Q: A tyrosine sits on a loop of this site, in the company of a tryptophan and several acidic side chains. The target is a bacterial DUF7673 domain-containing protein, possibly just one domain of it.

Target sequence: MQENERIALERLLDHADGLSGQSCYVADFLLAWWNAEECGGFDLTKLWALDTAIAADVVTVTGLISRVHQYPDTLGYGPRFNQLIRAWRAPAIA

Starting minibinder, 85 residues: GEPEKAERRQRRAEWLVRRFQEAVEAADADPSIGGNPEIRERRAEAERRIVEFQSFTGSGFEANDVLRKLHNAVFRFKHAVEAAQ

Predicted starting complex, target first:
């Protein structure tokens, strides 16, 4: 994984931890990499709702995914992605 | 639904087993690669994950976790073989 790809991925993870209107779209992108079957795919037109810098990071990380053929836990991000599932895809607590 | 998801998981696992077998053939063709302790350990982990997937009977997030761990183990082995070539 290249330095610029790592930085882009970490910025996206930080954005997805936020509560902004864009945080859910960034989470959708990341979780489509992790588990599209259970978390859903990523609608590409959501890029139109992202700030230019965030959208550029999505493109950078897409390049990473297409090259490494690895899930993010193999890259050392397992706990961060488990947190995303808890934040964005956990069933509502009754 | 779940029957279709289970079929896709099975197809992906079959594809992964083929990738594993190709990497085994490459490692066996060169004793310096196949005999490397790190590569042997990664091969063994992939073999364990294949058995784990074949014996798993659940669905949903749990089934995807088992499949993902299989993918990770196969590709960690495959990449190590490729890097040694």
């Amino acid at each position: 994984m290249q330095e610029n790809e790592r930085i882009a991925l970490e910025r996206l993870l930080d954005h997805a931890d936020g509560l902004s209107g864009q945080s859910c779209y960034v989470a959708d992108f990341l979780l489509a990499w992790w588990n599209a079957e259970e978390c859903g795919g990523f609608d590409l037109t959501k890029l139109w709702a992202l700030d230019t810098a965030i959208a550029a990071d999505v493109v950078t990380v897409t390049g990473l995914i297409s090259r490494v053929h690895q899930y993010p836990d193999t890259l050392g991000y397992g706990p961060r992605f488990n947190q995303l599932i808890r934040a964005w895809r956990a069933p509502a607590i009754a | 639904g779940e029957p279709e998801k289970a079929e896709r998981r099975q197809r992906r696992a079959e594809w992964l087993v083929r990738r594993f077998q190709e990497a085994v053939e490459a490692a066996d063709a060169d004793p310096s690669i196949g005999g490397n302790p790190e590569i042997r350990e990664r091969r063994a982990e992939a073999e364990r994950r294949i058995v784990e997937f074949q014996s798993f009977t659940g669905s949903g997030f749990e089934a995807n976790d088992v499949l993902r761990k299989l993918h990770n183990a196969v590709f960690r082995f495959k990449h190590a073989v490729e890097a040694a070539q």

How do the two meet?

A: That tyrosine, target Y71, lies against binder helix 4, which runs from F61 near target C39 to H79 near target Q70. Binder helix 1 presents K5 and R8 to target E38 and E37. All structures here are predicted, and each outcome comes from comparing computed assessments of the interface, with nothing measured.

Q: With the starting design as the current lead, what does K5Y/R12V/H71Y do?

A: Computed binding goes down sharply. In the lead, binder K5 forms a salt bridge with target E38, R12 hydrogen-bonds to target Y71, and H71 bonds to the backbone of target H69. The mutant has no reliable placement. Removing positive charge near an acidic patch may contribute, but the swaps cannot be separated.

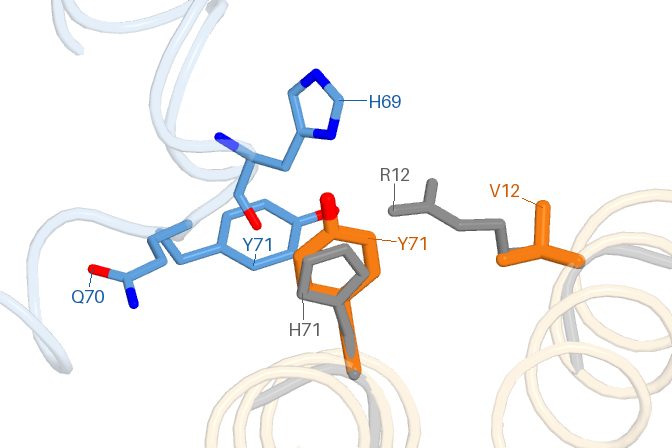
H71Y and R12V are overlaid on the earlier pose near target H69, Q70 and Y71, with old side chains gray, new ones orange and target residues blue. In every panel, a dashed line is a polar contact in that particular model; some don't hold up in repeat predictions, and the text doesn't count them.

Q: What about R19Q/K69H/R76Q?

A: It brings a predicted gain and becomes the current lead. Binder position 19 has no lasting target contact either way, and the new histidine at 69 only grazes target D73. Where R76 rested on target T74, Q76 brushes T74 and Q70. Binder N72 gains a hydrogen bond to the backbone of target Y71, while H79 loses its hold on target Q70. These mixed changes do not clearly explain the gain.

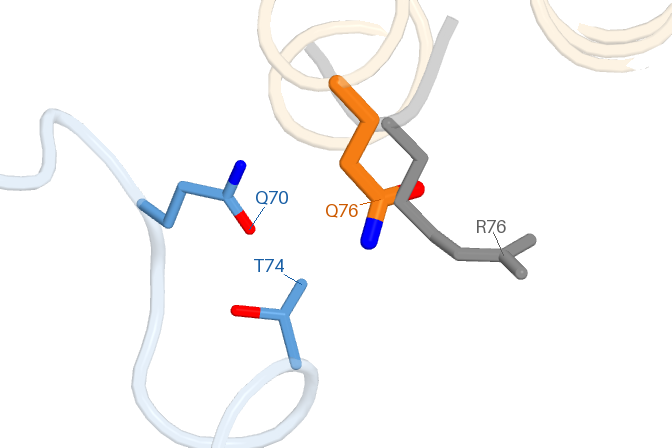
R76Q is shown beside target Q70 and T74.

Q: How does K5R/N64L/R68N fare?

A: The predicted loss is large, with no dependable pose. Binder R68 normally lies against target W34 and Y71 and pairs with D73, while N64 hydrogen-bonds to target N35. Asparagine at 68 lacks both the reach and the charge of arginine, making that swap a plausible cause, though not an isolated one.

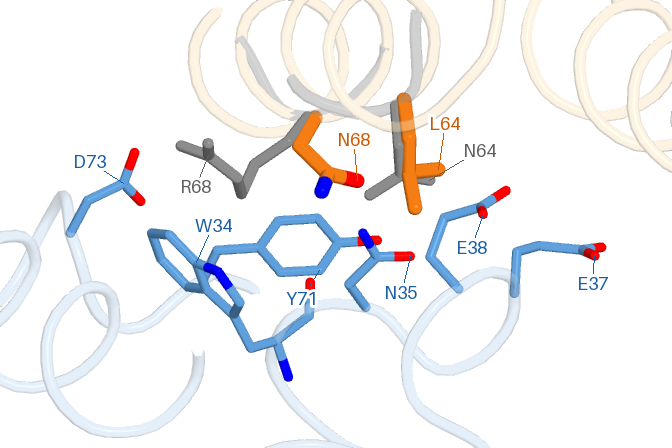
R68N and N64L are superimposed on the earlier pose among target W34, N35, Y71 and D73.

Q: And F61E/N64R/F75L?

A: Computed binding falls steeply, and the binder's position becomes uncertain. Binder F61 nestles against target E38, C39 and I85, and F75 leans on target H69. Both rings disappear, and a glutamate at 61 would probably be repelled by target E38.

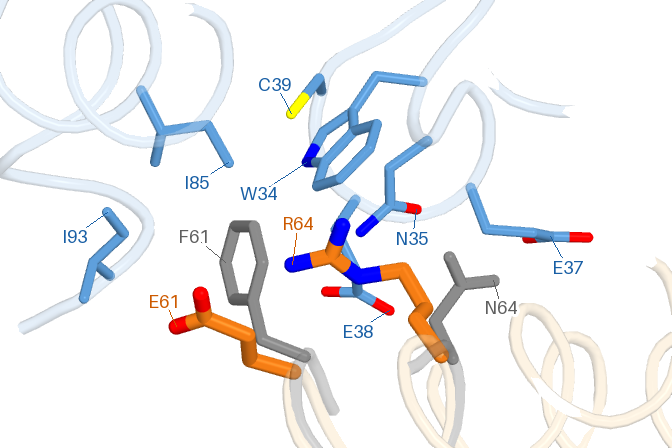
F61E and N64R appear on the earlier pose with target N35, E38, C39 and I85.

Q: What happens with K5L/F61L/Q76M?

A: This is a large predicted loss. Leucine cannot keep the salt bridge from binder K5 to target E38, and at 61 it offers less surface than the phenylalanine ring. Binder Q76 has only light contacts to lose. With no trustworthy pose for the mutant, the blame stays unassigned.

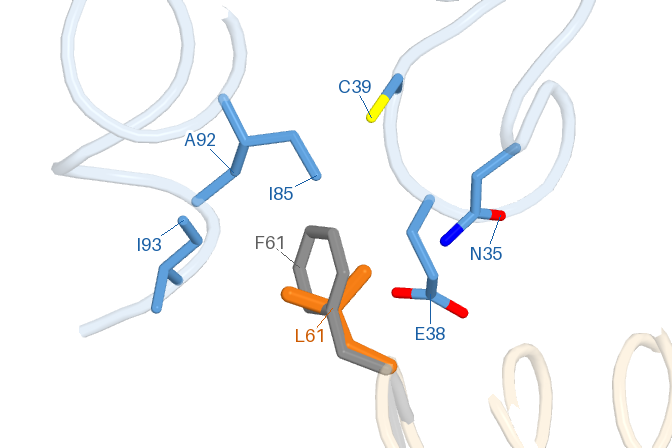
F61L is set on the earlier pose near target E38, C39 and I85.

Q: What does R68H do alone?

A: Computed binding drops a long way, and no convincing pose remains. This single swap shows that binder position 68 matters. Arginine can stretch along target W34 and Y71 and still deliver a positive charge to D73. Histidine, shorter and mostly neutral, presumably cannot do both jobs.

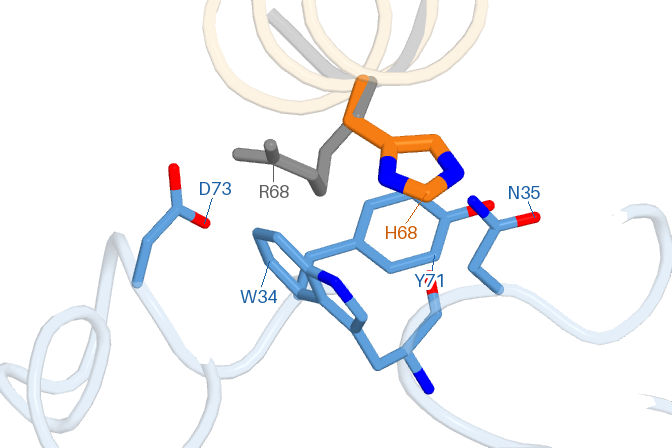
R68H is shown with target W34, N35, Y71 and D73.

Q: How about F61Q/H71I/N72E?

A: A heavy predicted loss follows, leaving the new contacts unclear. Binder N72 hydrogen-bonds to target D73 and the backbone of target Y71, so a glutamate there would probably set acid against acid. The mutant also gives up the ring at 61 and the side-chain hydrogen bond from binder H71.

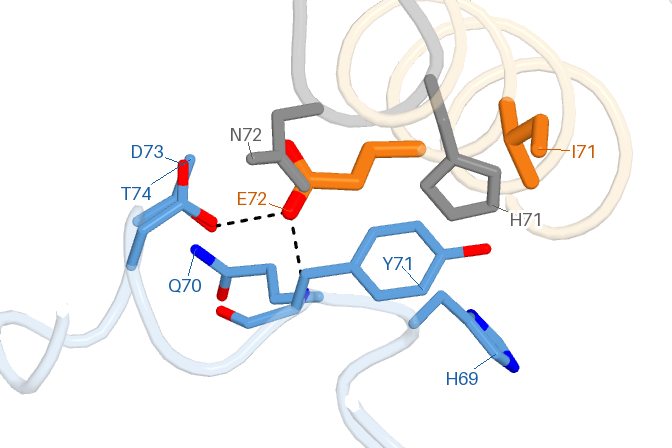
N72E and H71I face target H69, Q70, Y71, D73 and T74.

Q: What comes of R8N/R12E/N64M?

A: Computed binding goes down. Binder N8 loses the salt bridge to target E37, and E12 only skims target Y71, where arginine made a hydrogen bond. M64 trades its predecessor's hydrogen bond for packing against target N35 and Y71. Binder R9 steps in to pair with target E37, which may cushion the loss.

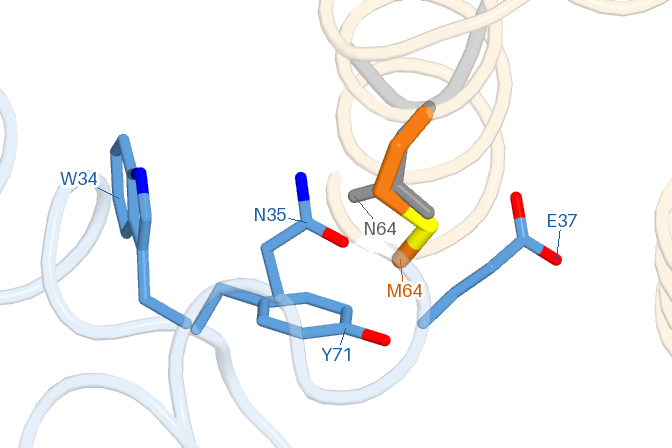
N64M sits among target W34, N35, E37 and Y71.

Q: And N64E by itself?

A: Computed binding is essentially unchanged, so the current lead stays. Binder E64 rests against target N35 and E37 without the old hydrogen bond to N35. Elsewhere, binder K5 gains contact with target E37, and N72 loses its bond to the backbone of target Y71. The asparagine at 64 seems dispensable.

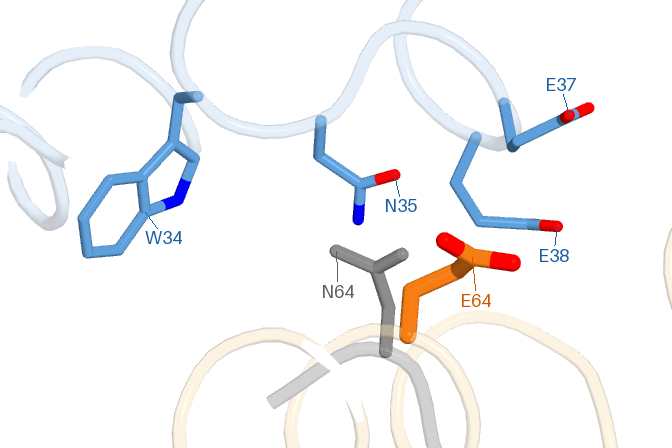
N64E is drawn with target W34, N35, E37 and E38.

Q: What does F61Y/N64H/F75H give?

A: Neither a predicted gain nor a loss, and the swaps are not kept. Binder Y61 covers target E38, C39 and I85 as phenylalanine does, suggesting that either ring serves. H64 hydrogen-bonds to the backbone of target W34. H75 stays against target H69 and bonds to target Q70 and the V68 backbone. New hydrogen bonds need not help, perhaps because polar groups must shed water to make them.

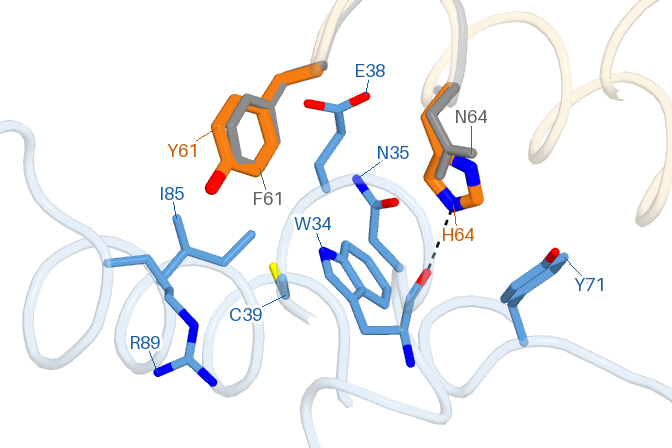
F61Y and N64H are seen with target W34, N35, E38, C39, Y71 and I85.

Q: What is the effect of H71S?

A: Computed binding goes up, making this the current lead. Serine gives up the hydrogen bond to the backbone of target H69 but still touches target Y71. Meanwhile, binder Q76 and the backbone of N72 gain hydrogen bonds to target Q70. The smaller side chain may let helix 4 settle more snugly against the loop.

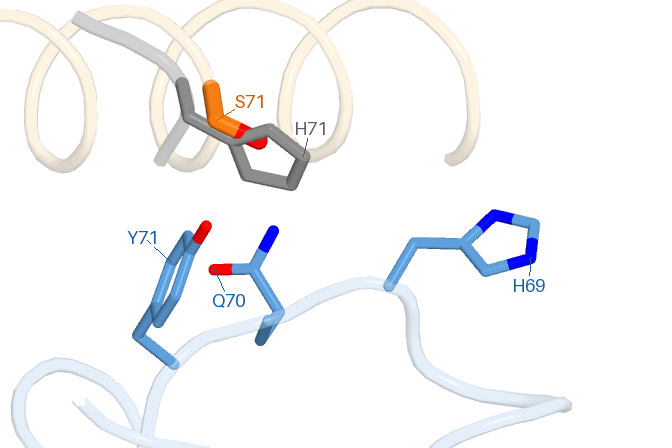
H71S lies beside target H69, Q70 and Y71.

Q: How does R8Y/R12L/F75N compare with that?

A: It shows a large predicted loss and cannot be placed with confidence. Binder R8 pairs with target E37, R12 lightly touches target Y71, and F75 covers target H69. Stripping charge from helix 1, removing the ring at 75, or both could be responsible.

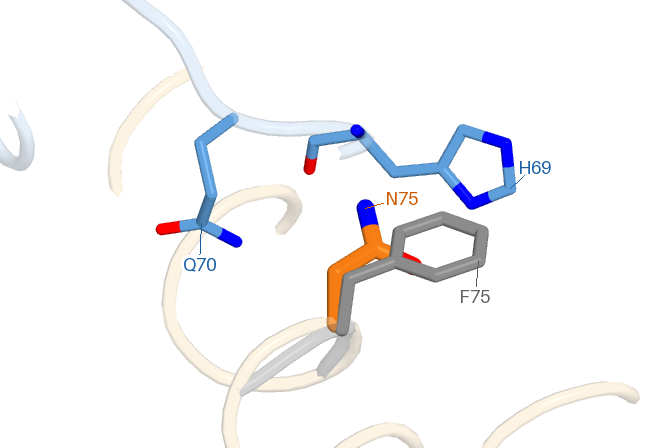
F75N is overlaid on the earlier pose next to target H69 and Q70.

Q: And R8F/G60I/F61V?

A: Computed binding plunges, with no settled pose. The salt bridge from binder R8 is again removed, and valine is probably too short to replace F61 against target E38, C39 and, in this lead, I93. Binder G60 sits in a loop just grazing target E38, where isoleucine could crowd the target or strain the turn.

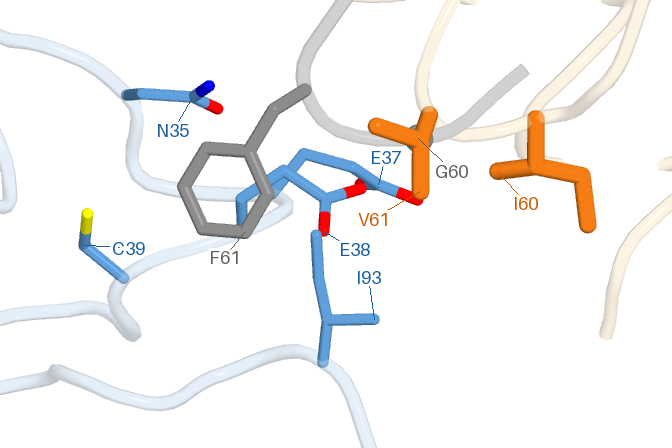
F61V and G60I are pictured with target E37, E38, C39 and I93.

Q: What about R68L/N72S?

A: The result is a severe predicted loss and an unreliable pose. Binder R68 and N72 both engage target Y71 and D73. Leucine cannot form the salt bridge, and serine may not reach the asparagine's partners. Given R68H, losing the arginine could be enough.

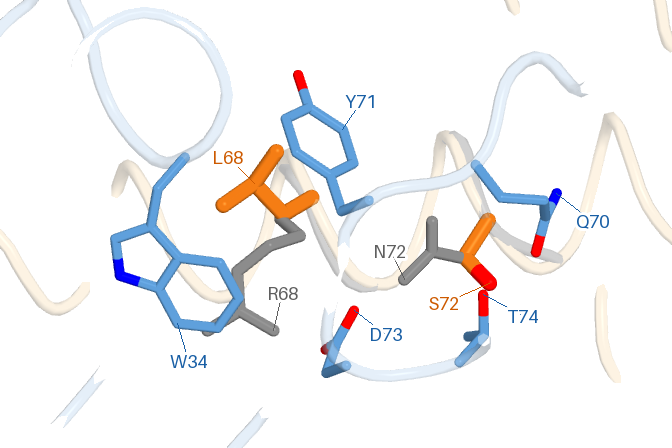
R68L and N72S are placed on the earlier pose by target W34, Q70, Y71, D73 and T74.

Q: How does G60I/F61L turn out?

A: Computed binding is far lower, and the docking is uncertain even with binder R8 intact. Leucine is hydrophobic but may fit target E38 and C39 less well than a flat ring. Replacing the flexible loop glycine is an equally open explanation.

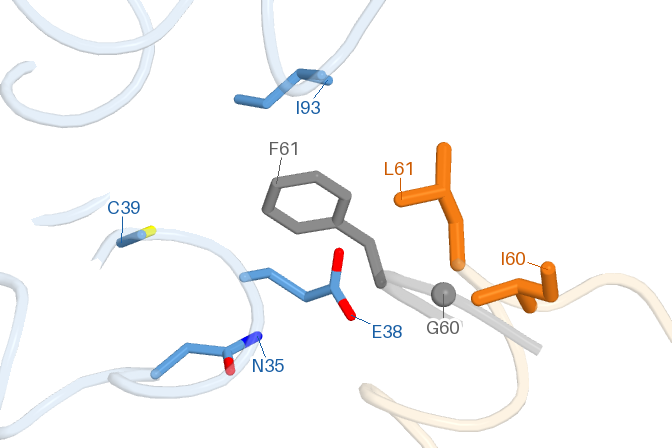
F61L and G60I appear near target N35, E38, C39 and I93.

Q: What does R8M/F75Y/Q76H do?

A: It causes a large predicted loss, without a credible pose. Methionine cannot pair with target E37 as binder R8 does, and Q76H alters a side chain that now hydrogen-bonds to target Q70. Tyrosine keeps a ring at the position facing target H69, so that alone does not protect the mutant.

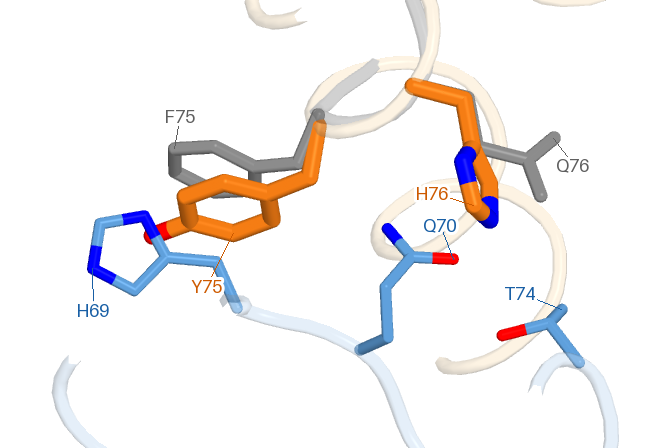
F75Y and Q76H are superimposed on the earlier pose with target H69, Q70 and T74.

Q: And N64Y/N72Y?

A: Computed binding goes down greatly, and the placement is doubtful. Binder N64, next to target N35, has tolerated other residues. Suspicion therefore leans toward position 72, where a bulky ring would probably disrupt the close polar fit with target Y71, D73 and T74.

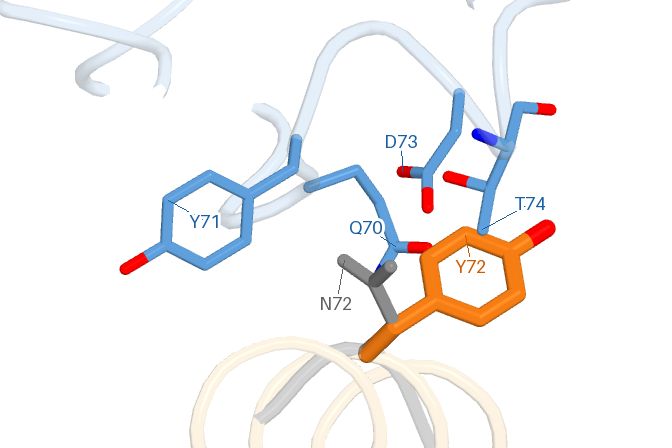
N72Y is laid over the earlier pose among target Q70, Y71, D73 and T74.

Q: What happens with N64G/H79D?

A: There is a predicted gain, and both swaps join the current lead. Binder G64 loses the hydrogen bond to target N35 and hardly meets it. D79 keeps a hydrogen bond to target H69 but sheds the histidine's packing against target V68 and H69. Binder K5 and R8 now press against target E37. Aspartate may suit the target histidine, or glycine may make room for helix 1; neither swap is isolated.

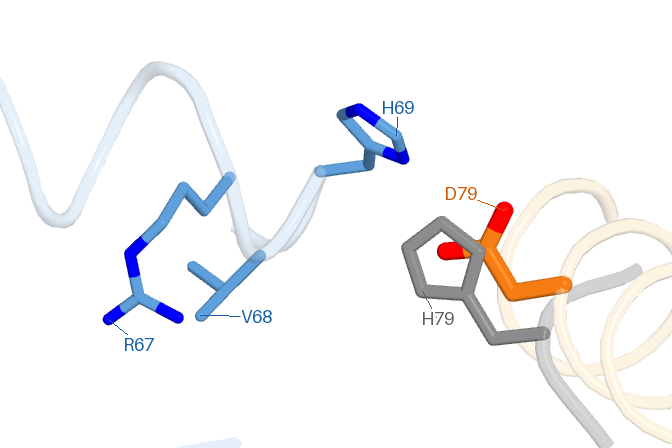
H79D is shown next to target R67, V68 and H69.

Q: How about V51A/S59P/D79H?

A: Computed binding falls sharply, so the lead is retained. Binder positions 51, in helix 3, and 59, in a loop, make no consistent target contact before or after. H79 touches target H69 without the hydrogen bond. Binder F61 loses its packing with target I85, R68 its packing with target D73, and N72 its backbone bond to target Q70, although K5 gains a bond to the backbone of target E37. Earlier leads carry H79, so a change in binder shape from proline or alanine may contribute.

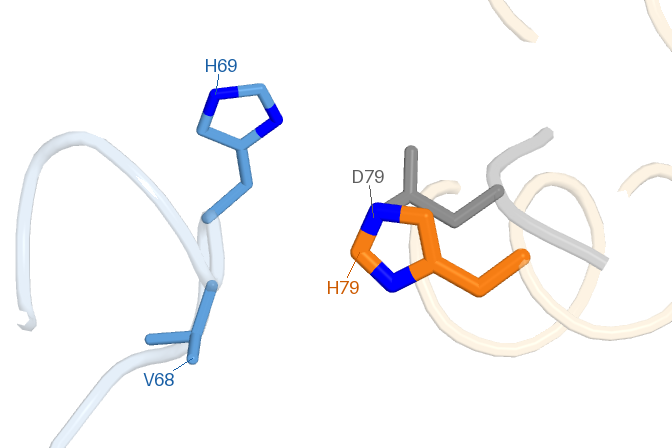
D79H is drawn beside target V68 and H69.

Q: Which design comes out best overall?

A: The one carrying R19Q/N64G/K69H/H71S/R76Q/H79D. It has a large predicted gain over the start and a confidently modelled interface.

Its sequence is: GEPEKAERRQRRAEWLVRQFQEAVEAADADPSIGGNPEIRERRAEAERRIVEFQSFTGSGFEAGDVLRHLSNAVFQFKDAVEAAQ

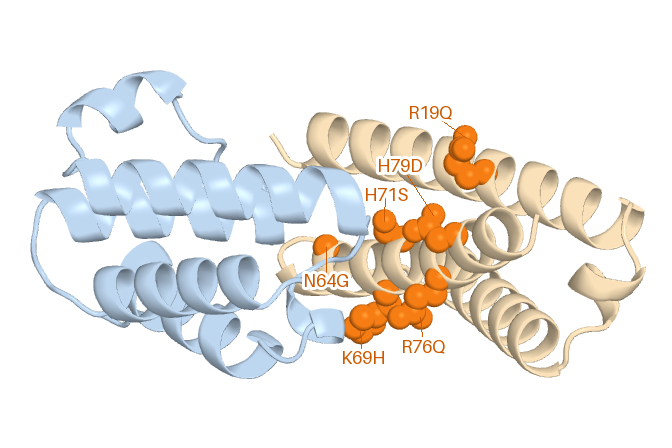
The whole final complex shows the target in pale blue and the binder in pale orange, with side chains that differ from the start as orange spheres.

Q: What does this target want from a binder?

A: The predictions favor a helix laid along the target's H69 to T74 stretch. The clearest requirement is a long, positive side chain at binder 68, where arginine spans target W34 and Y71 and pairs with D73. Nearby, they favor a small serine over histidine at binder 71. The best design also keeps a compact hydrogen-bonding asparagine at 72, a glutamine at 76 for target Q70, and an aspartate at 79 for target H69.

Evidence from combined swaps points to aromatic rings at binder 61, against target E38 and C39, and at binder 75, against target H69. It also supports positive residues at binder 5 and 8, facing target E38 and E37. Binder 64 is more permissive, accommodating glycine, glutamate or histidine.

The predictions argue against replacing binder R68 and, less directly, against removing positive charge from helix 1, losing the ring at 61, putting an acid or a bulky ring at 72, or stiffening the loop at 59 and 60.